# Editing a minibinder against phosphinothricin acetyltransferase YwnH

The target is the bacterial phosphinothricin acetyltransferase YwnH: MSSVVSIRHANRDELAAIVDIYNQSIPKRMATADVEPVSVSSRQAWFDSHHERRPLWVAVKENRVLGWCSLRDFYGRPAYDITAEVAVYIDRDWHGFGVAQYLLRHAINKAPSLGIQTLVAFVFAHNLPSIGLFQKNQFQVWGELPQLARLDKRYVDLTILGLPLNEHRANI

The starting minibinder is: DEREELRRFLRRALEGIERHGKDAAELALVFFQEFVDEFPGNRAARRAYRRMRARIDDPDDFADLLRELLEALEQ

Co-folded model of the target and the binder:
Amino acid sequence: MSSVVSIRHANRDELAAIVDIYNQSIPKRMATADVEPVSVSSRQAWFDSHHERRPLWVAVKENRVLGWCSLRDFYGRPAYDITAEVAVYIDRDWHGFGVAQYLLRHAINKAPSLGIQTLVAFVFAHNLPSIGLFQKNQFQVWGELPQLARLDKRYVDLTILGLPLNEHRANI
Amino acid sequence: DEREELRRFLRRALEGIERHGKDAAELALVFFQEFVDEFPGNRAARRAYRRMRARIDDPDDFADLLRELLEALEQ
């Protein structure tokens, strides 16, 4: 093994690479509701919002960021603290190698130790590769929200995918 | 299915090696191991992994092996 792909918490020095990877997804109108590239400076607060229980991970090979995974608050209200939204973005040069699967499995494995009982993903319904990735990892379609967004001149549906990380939750 | 998933992976790896040489071959080897782990009863996959590992220092030889494997899957 001459090289190892590893996952770790993102450093601030990597924010430019994280933003570049995110911006790569915008022209395809598949993954993000942003329609214009975002700046690194506009993402400082987003970076700082991540912490030990809401991490931002990078997958790296020889200091090159291949992709990233973010866990963030679902609704930002205390009752939802047990639920996190997961997002995964991969550098376009490395799509199709399995990096997204690697990052997502890491998030699924770590999430219970972070106090998370449910992961949710918000995916445009026409983003079939992303839906397939989540379903391969046992996420189920929990909702279809028709025409929830407008990208350019098209209305797009939003799919909500969910994964419970513990099967049994009884009221006490 | 397993066969179609493997075919897609090998084609992607070849495309990556064309653009990125050894860097893509190394990434392909790492994630091919994930395929072997997912299908532990597939002895052909384990043999393929060992052959890929043996060729990691020569991306052209590595790519030739991938083409051989793709051809075998299409029979």
């Amino acid at each position: 093994m001459s090289s190892v792909v590893s996952i770790r918490h993102a450093n601030r020095d990597e924010l430019a690479a994280i933003v570049d990877i995110y911006n790569q997804s915008i022209p395809k109108r598949m993954a993000t509701a942003d329609v214009e590239p975002v700046s690194v400076s506009s993402r400082q607060a987003w970076f700082d919002s991540h912490h030990e229980r809401r991490p931002l991970w990078v997958a790296v090979k020889e200091n090159r960021v291949l992709g990233w995974c973010s866990l963030r608050d679902f609704y930002g209200r205390p009752a939802y603290d047990i639920t996190a939204e997961v997002a995964v973005y991969i550098d376009r040069d490395w799509h199709g190698f399995g990096v997204a699967q690697y990052l997502l499995r890491h998030a699924i494995n770590k999430a219970p130790s972070l106090g998370i009982q449910t992961l949710v993903a918000f995916v445009f319904a026409h983003n079939l590769p992303s839906i397939g990735l989540f379903q391969k990892n046992q996420f189920q379609v929990w909702g279809e929200l028709p025409q929830l967004a407008r990208l350019d001149k098209r209305y797009v549906d939003l799919t909500i995918l969910g994964l419970p990380l513990n099967e049994h939750r009884a009221n006490i | 299915d397993e066969r179609e998933e493997l075919r897609r992976f090998l084609r992607r790896a070849l495309e990556g090696i064309e653009r990125h040489g050894k860097d893509a071959a190394e990434l392909a080897l790492v994630f091919f191991q994930e395929f072997v782990d997912e299908f532990p009863g597939n002895r052909a996959a384990r043999r393929a992994y060992r052959r890929m590992r043996a060729r990691i220092d020569d991306p052209d030889d590595f790519a030739d092996l991938l083409r051989e494997l793709l051809e075998a899957l299409e029979q």

Every structure, and every gain, loss or lack of change described here, is a computed estimate rather than a measurement.

## Phe39Tyr

Q: Phe39 lies in a binder loop and makes no lasting contact with the target. What happens when it gains a hydroxyl group and becomes tyrosine?

A: The variant ranks about level with the starting design, which is retained. Tyr39 also stays clear of the target, so the hydroxyl probably has no partner there.

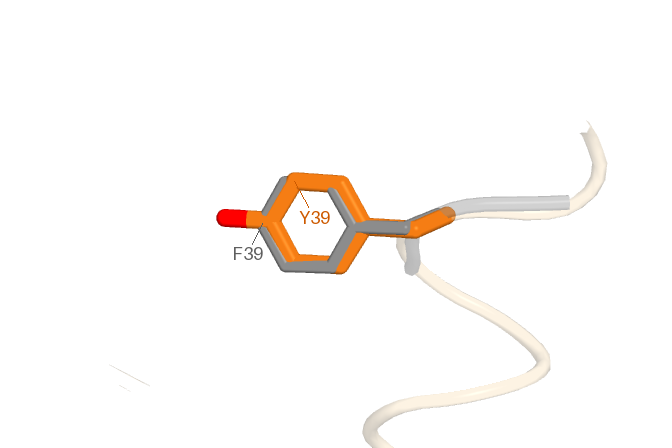
Phe39Tyr, with the old side chain gray and the new one orange; target residues, blue in the close-ups, are too distant to appear here. Here and below, any dashes link polar atoms that lie close in one sampled model; only those that persist from model to model count as bonds in the text.

## Phe9Val

Q: Phe9, in the binder's first helix, only grazes target Gly96 and Phe97. Can the smaller valine stand in for it?

A: A large loss is predicted, and the edit is dropped. The variant cannot be placed reliably on the target. Such light contact hardly explains the result, but the ring may also support the binder's own fold, and valine is a poorer helix former.

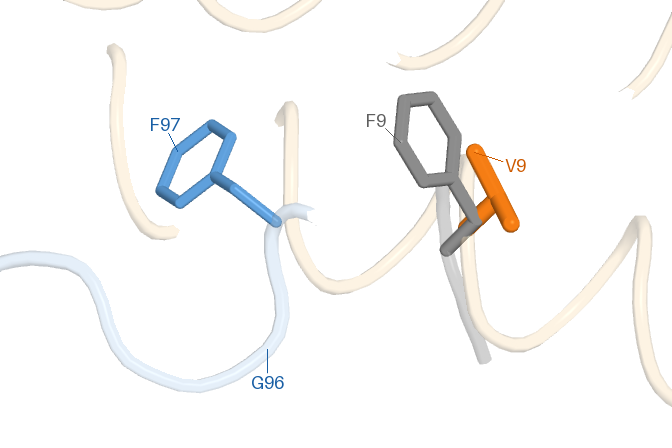
Phe9Val, laid onto the earlier design's pose, beside target Gly96 and Phe97.

## Asp23Tyr

Q: Asp23, in the binder's second helix, forms a salt bridge with target Lys61 and sits near the like charge of target Glu62. How does a neutral aromatic residue fare here?

A: Asp23Tyr is expected to enhance affinity, and the variant becomes the best design so far. Tyr23 hydrogen bonds to the backbone of target Lys61 and rests against Lys61, Glu62, Arg64, Leu66 and Trp94. This broad contact, along with relief from charge repulsion, probably outweighs the lost salt bridge.

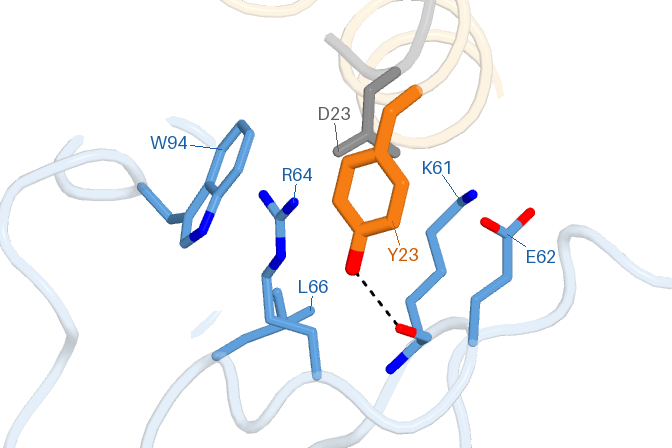
Asp23Tyr among target Lys61, Glu62, Arg64, Leu66 and Trp94.

## Arg12Ser

Q: From the first helix, binder Arg12 hydrogen bonds to the backbone of target Asp93 and His95 and lies against Gly96 and Phe97. What follows from shortening it to serine?

A: The variant ranks better, and Ser12 is carried forward with Tyr23. Serine gives up those hydrogen bonds but still meets Gly96 and Phe97. Binder His20 gains a hydrogen bond and close contact with target Asp93, while binder Leu27 picks up packing against target Lys61 as Glu26 loses it. A small side chain may let the helix settle more comfortably against the target loop.

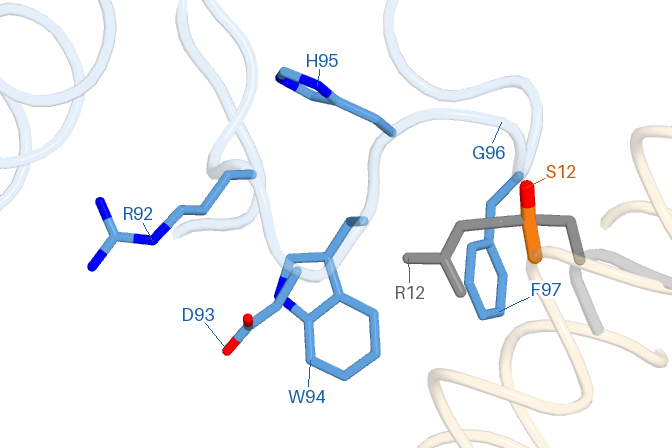
Arg12Ser beside the target stretch from Arg92 to Phe97.

## Ser12Tyr

Q: Binder Ser12 now sits against target Gly96 and Phe97. What does a tyrosine ring do in its place?

A: This variant is predicted to bind worse, so serine stays. Tyr12 contacts target His95 and Gly96 but no longer Phe97, and a new salt bridge between binder Glu38 and target Lys136 does not make up the difference. With both arginine and tyrosine ranking below serine, the likely lesson is that bulk fits poorly here.

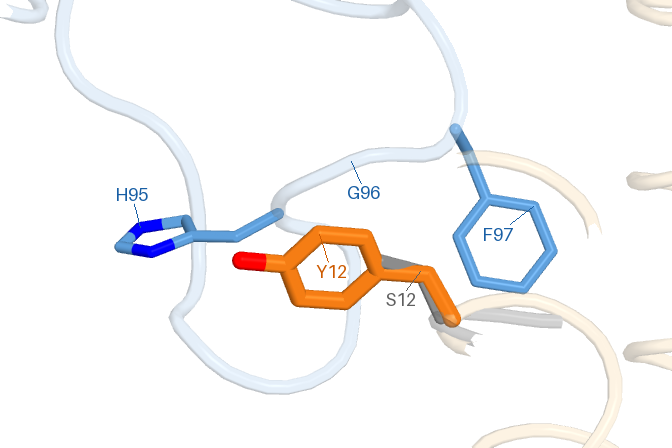
Ser12Tyr beside target His95, Gly96 and Phe97.

## Glu26His

Q: Glu26, in the binder's second helix, touches target Ser3 and forms a salt bridge with Lys61, although the like-charged Glu62 is close. Is histidine a useful exchange?

A: The prediction is a large loss, and Glu26 remains. No dependable binding arrangement emerges. A mostly neutral histidine would ease repulsion from Glu62 but forfeit the salt bridge, which appears to matter more.

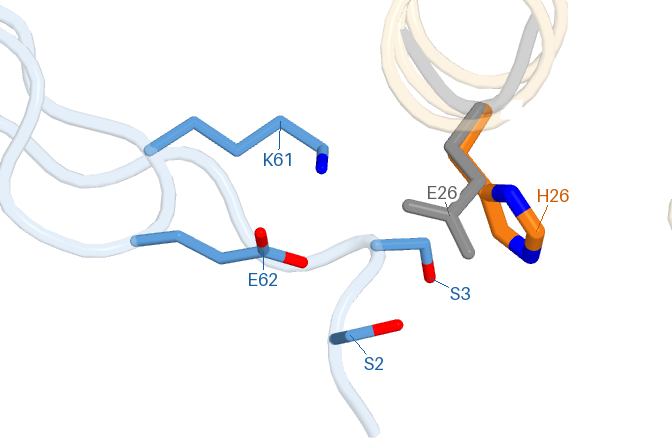
Glu26His, laid onto the earlier design's pose, near target Ser2, Ser3, Lys61 and Glu62.

## Glu26Ile

Q: Suppose binder Glu26, with its contact to target Ser3 and its salt bridge to Lys61, becomes the hydrophobic isoleucine. How does that compare?

A: It ranks far worse than the best design so far and is set aside. The binder's position on the target is again uncertain. Two quite different replacements both remove the negative charge, suggesting that the pairing with Lys61 is important, especially now that Asp23 is gone.

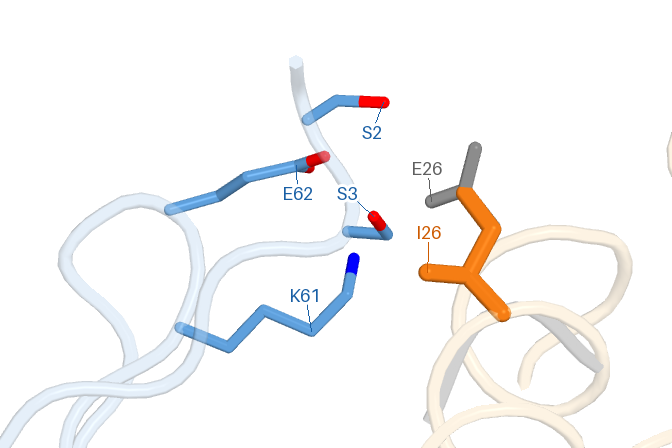
Glu26Ile, laid onto the earlier design's pose, near target Ser2, Ser3, Lys61 and Glu62.

## Leu27Ile

Q: Leu27, in the binder's second helix, nestles among target Lys61, Leu66, Trp94 and Phe97. Does moving the side chain's branch point, as isoleucine does, matter?

A: Predicted binding is essentially unchanged, and leucine is kept. Ile27 meets the same target residues, while binder Glu26 adds packing against target Lys61 and binder Val30 against target Val4. This largely hydrophobic patch seems to accept either shape at the same size.

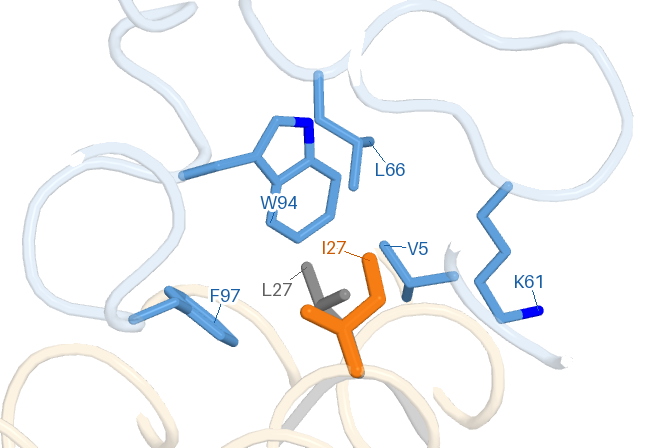
Leu27Ile among target Val5, Lys61, Leu66, Trp94 and Phe97.

## Ala13Glu

Q: Ala13, in the binder's first helix, just brushes target Phe97. What is the effect of a longer, negatively charged glutamate?

A: The edit is expected to reduce affinity sharply and is discarded. The model finds no convincing placement for the variant. Glutamate probably crowds Phe97 or brings a charge into greasy surroundings, so a light contact need not mean spare room.

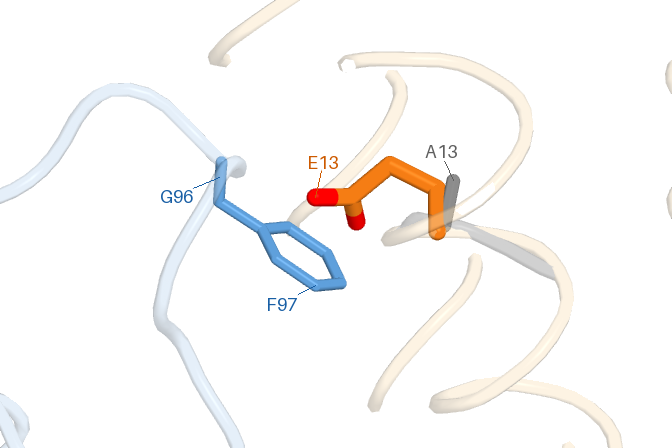
Ala13Glu, laid onto the earlier design's pose, near target Gly96 and Phe97.

## His20Trp

Q: In the first helix, binder His20 hydrogen bonds to target Arg64 and Asp93 and lies against Asp93 and Trp94. How does the larger ring system of tryptophan do?

A: The variant is predicted to bind far worse, leaving His20 in place. Its bound position cannot be established. Histidine can both donate and accept hydrogen bonds, whereas tryptophan's ring nitrogen only donates, and its extra bulk may not fit among these residues.

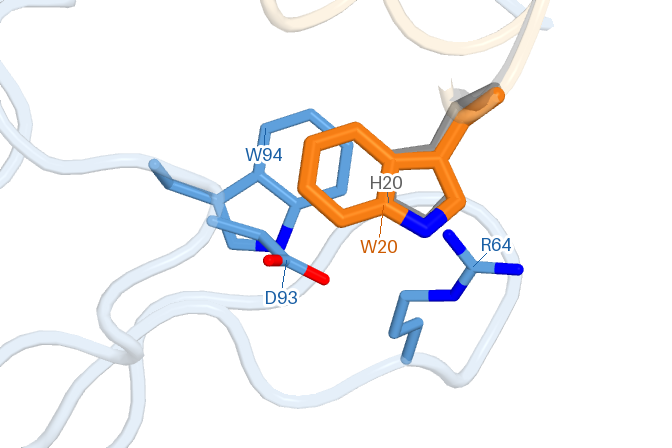
His20Trp, laid onto the earlier design's pose, near target Arg64, Asp93 and Trp94.

## Val30Phe

Q: Val30, in the binder's second helix, touches target Ser3 and Val5. What happens when it grows into phenylalanine?

A: The result is a predicted gain, and Phe30 joins Ser12 and Tyr23 in the best design so far. The ring contacts target Val4, Val5 and Tyr102. Elsewhere, binder Glu26 regains packing against target Lys61, and binder His20 loses its packing against target Asp93. The larger side chain probably helps by spanning the hydrophobic surface between the target's N-terminal segment and the helix bearing Tyr102.

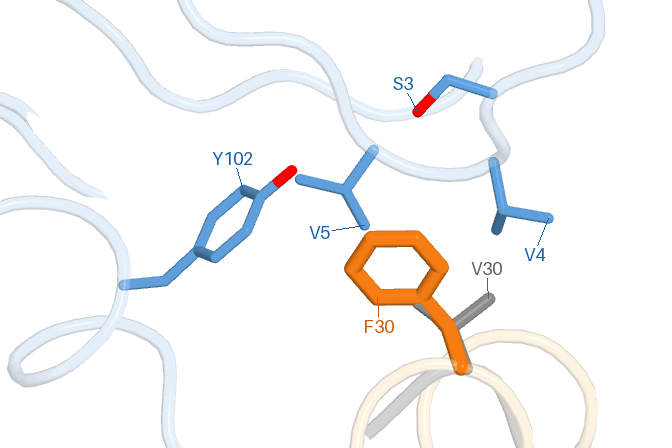
Val30Phe beside target Ser3, Val4, Val5 and Tyr102.

## Tyr23Gln

Q: Binder Tyr23 hydrogen bonds to the backbone of target Lys61 and lies across Lys61, Glu62, Arg64, Leu66 and Trp94. Can glutamine, also neutral and able to hydrogen bond, do the same job?

A: The edit is expected to hurt, so tyrosine stays. Gln23 only skims Lys61, Glu62 and Arg64, and binder Ser12 loses contact with target Phe97. Tyrosine's advantage over aspartate therefore seems to involve its ring and backbone hydrogen bond, beyond simply removing a charge.

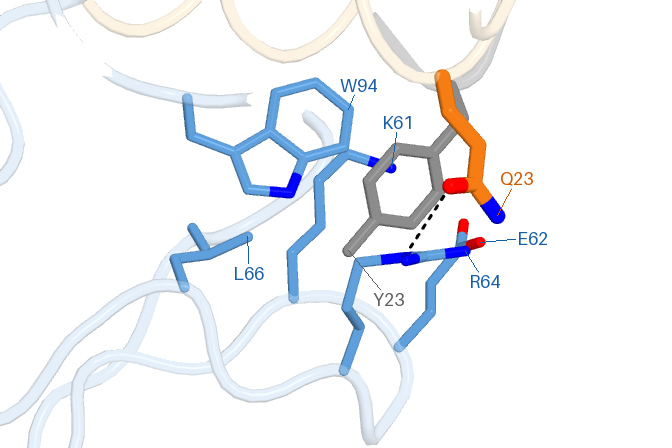
Tyr23Gln among target Lys61, Glu62, Arg64, Leu66 and Trp94.

## Ala28Lys

Q: Ala28, in the binder's second helix, rests against target Phe97. What does a long, positively charged lysine bring?

A: It brings a large predicted loss and is not adopted. Lys28 still touches Phe97, and binder Ala24 now does too, but binder Ser12 loses that contact and binder Glu26 loses its packing against target Lys61. These shifts explain the size of the loss only partly. Lysine may disturb the close fit around Phe97 or bury a charge there.

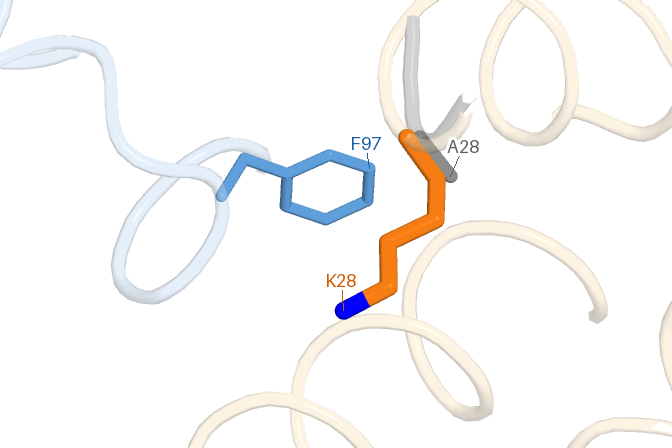
Ala28Lys beside target Phe97.

## Glu34Gln

Q: Glu34, in the binder's second helix, lies against target Tyr102 and forms a salt bridge with Arg105. What if it keeps its shape but loses its charge?

A: The ranking hardly moves, and glutamate is retained. Gln34 lacks the salt bridge and makes only faint contact with Tyr102. The pairing with Arg105 apparently adds little, perhaps because water competes for both charges.

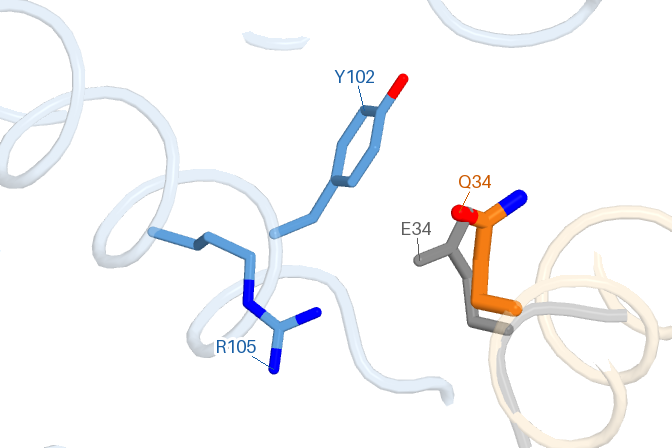
Glu34Gln near target Tyr102 and Arg105.

## Phe39Tyr with Ser12, Tyr23 and Phe30

Q: Binder Phe39 still has no persistent contact with the target from its loop. How does tyrosine fare in this updated design?

A: The predicted effect is neutral, and Phe39 stays. Tyr39 again finds no target partner, which suggests the retained edits have not drawn this loop into the interface.

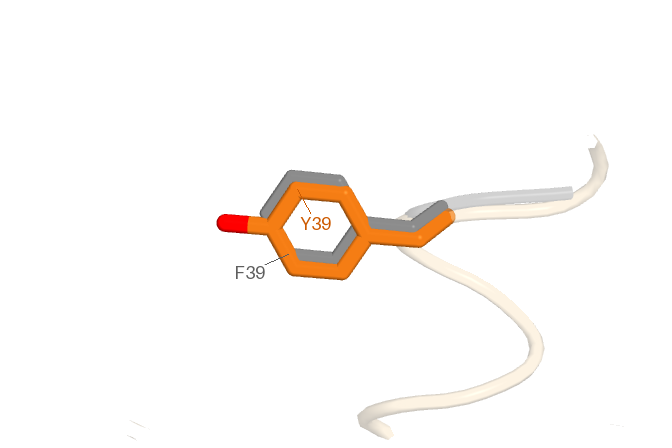
Phe39Tyr, with no target residue near enough to be drawn.

## Arg8Asp

Q: Arg8, in the binder's first helix, does not consistently touch the target. Does reversing its charge with aspartate make a difference?

A: The variant ranks about the same and is not carried forward. Asp8 is equally out of contact, although binder Tyr23 no longer reaches target Leu66. The charge at position 8 is probably too far from any target partner to matter much.

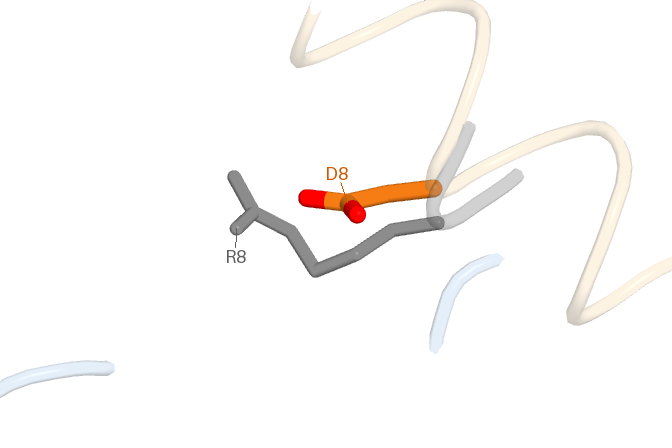
Arg8Asp, with no target residue near enough to be drawn.

## Phe31Val

Q: Phe31, in the binder's second helix, sits among target Val5, Phe97, Gly98, Val99 and Tyr102. Is a smaller hydrophobic residue such as valine enough?

A: Affinity is expected to fall steeply, and Phe31 is kept. The variant has no well-defined position on the target. Valine likely cannot fill the space the ring occupies, leaving a gap in the hydrophobic contact.

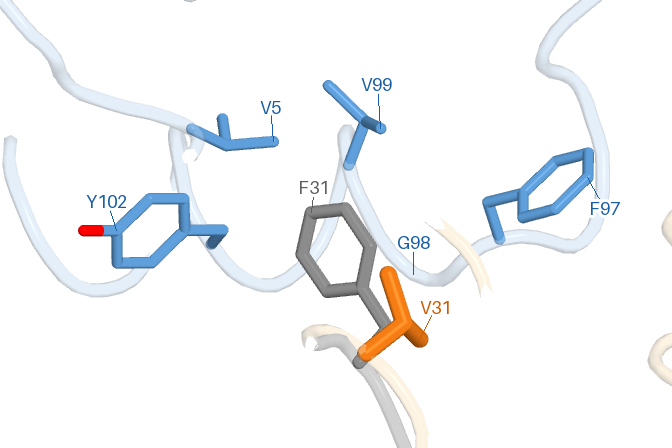
Phe31Val, laid onto the earlier design's pose, among target Val5, Phe97, Gly98, Val99 and Tyr102.

## What this target wants from a binder

The best design overall carries Arg12Ser, Asp23Tyr and Val30Phe. It ranks far better than the starting design, and its interface is predicted with confidence.

Its sequence is: DEREELRRFLRSALEGIERHGKYAAELALFFFQEFVDEFPGNRAARRAYRRMRARIDDPDDFADLLRELLEALEQ

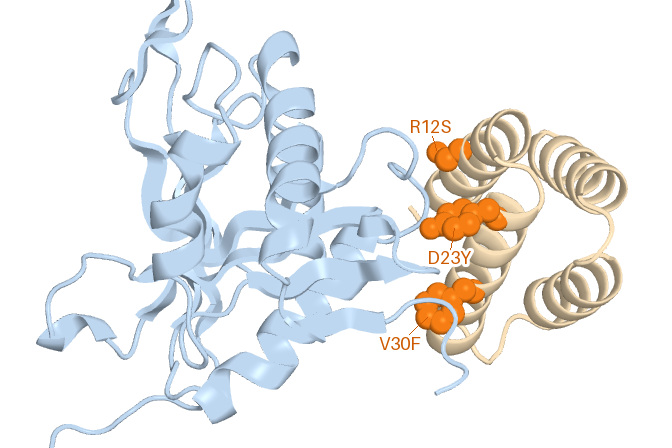
The whole final complex, with the target pale blue, the binder pale orange and the side chains that differ from the start as orange spheres.

The predictions favor a hydrophobic face on the binder's second helix. Aromatic rings at binder positions 30 and 31 cover the patch around target Val5 and Tyr102, while leucine or isoleucine at 27 meets target Leu66, Trp94 and Phe97. Around Phe97, they favor small binder residues, namely Ser12, Ala13 and Ala28, together with the ring of Phe9.

Among polar contacts, the predictions favor binder Tyr23 lying across target Lys61 and its neighbors, Glu26 pairing with Lys61, and His20 hydrogen bonding to target Asp93. The charge of binder Glu34 seems dispensable, and the edits tried at binder positions 8 and 39 make little difference.

On this computed evidence, the changes to avoid are shrinking binder Phe9 or Phe31, giving up the ring at 23, removing the charge at 26, enlarging His20, and placing bulky or charged side chains at 12, 13 or 28.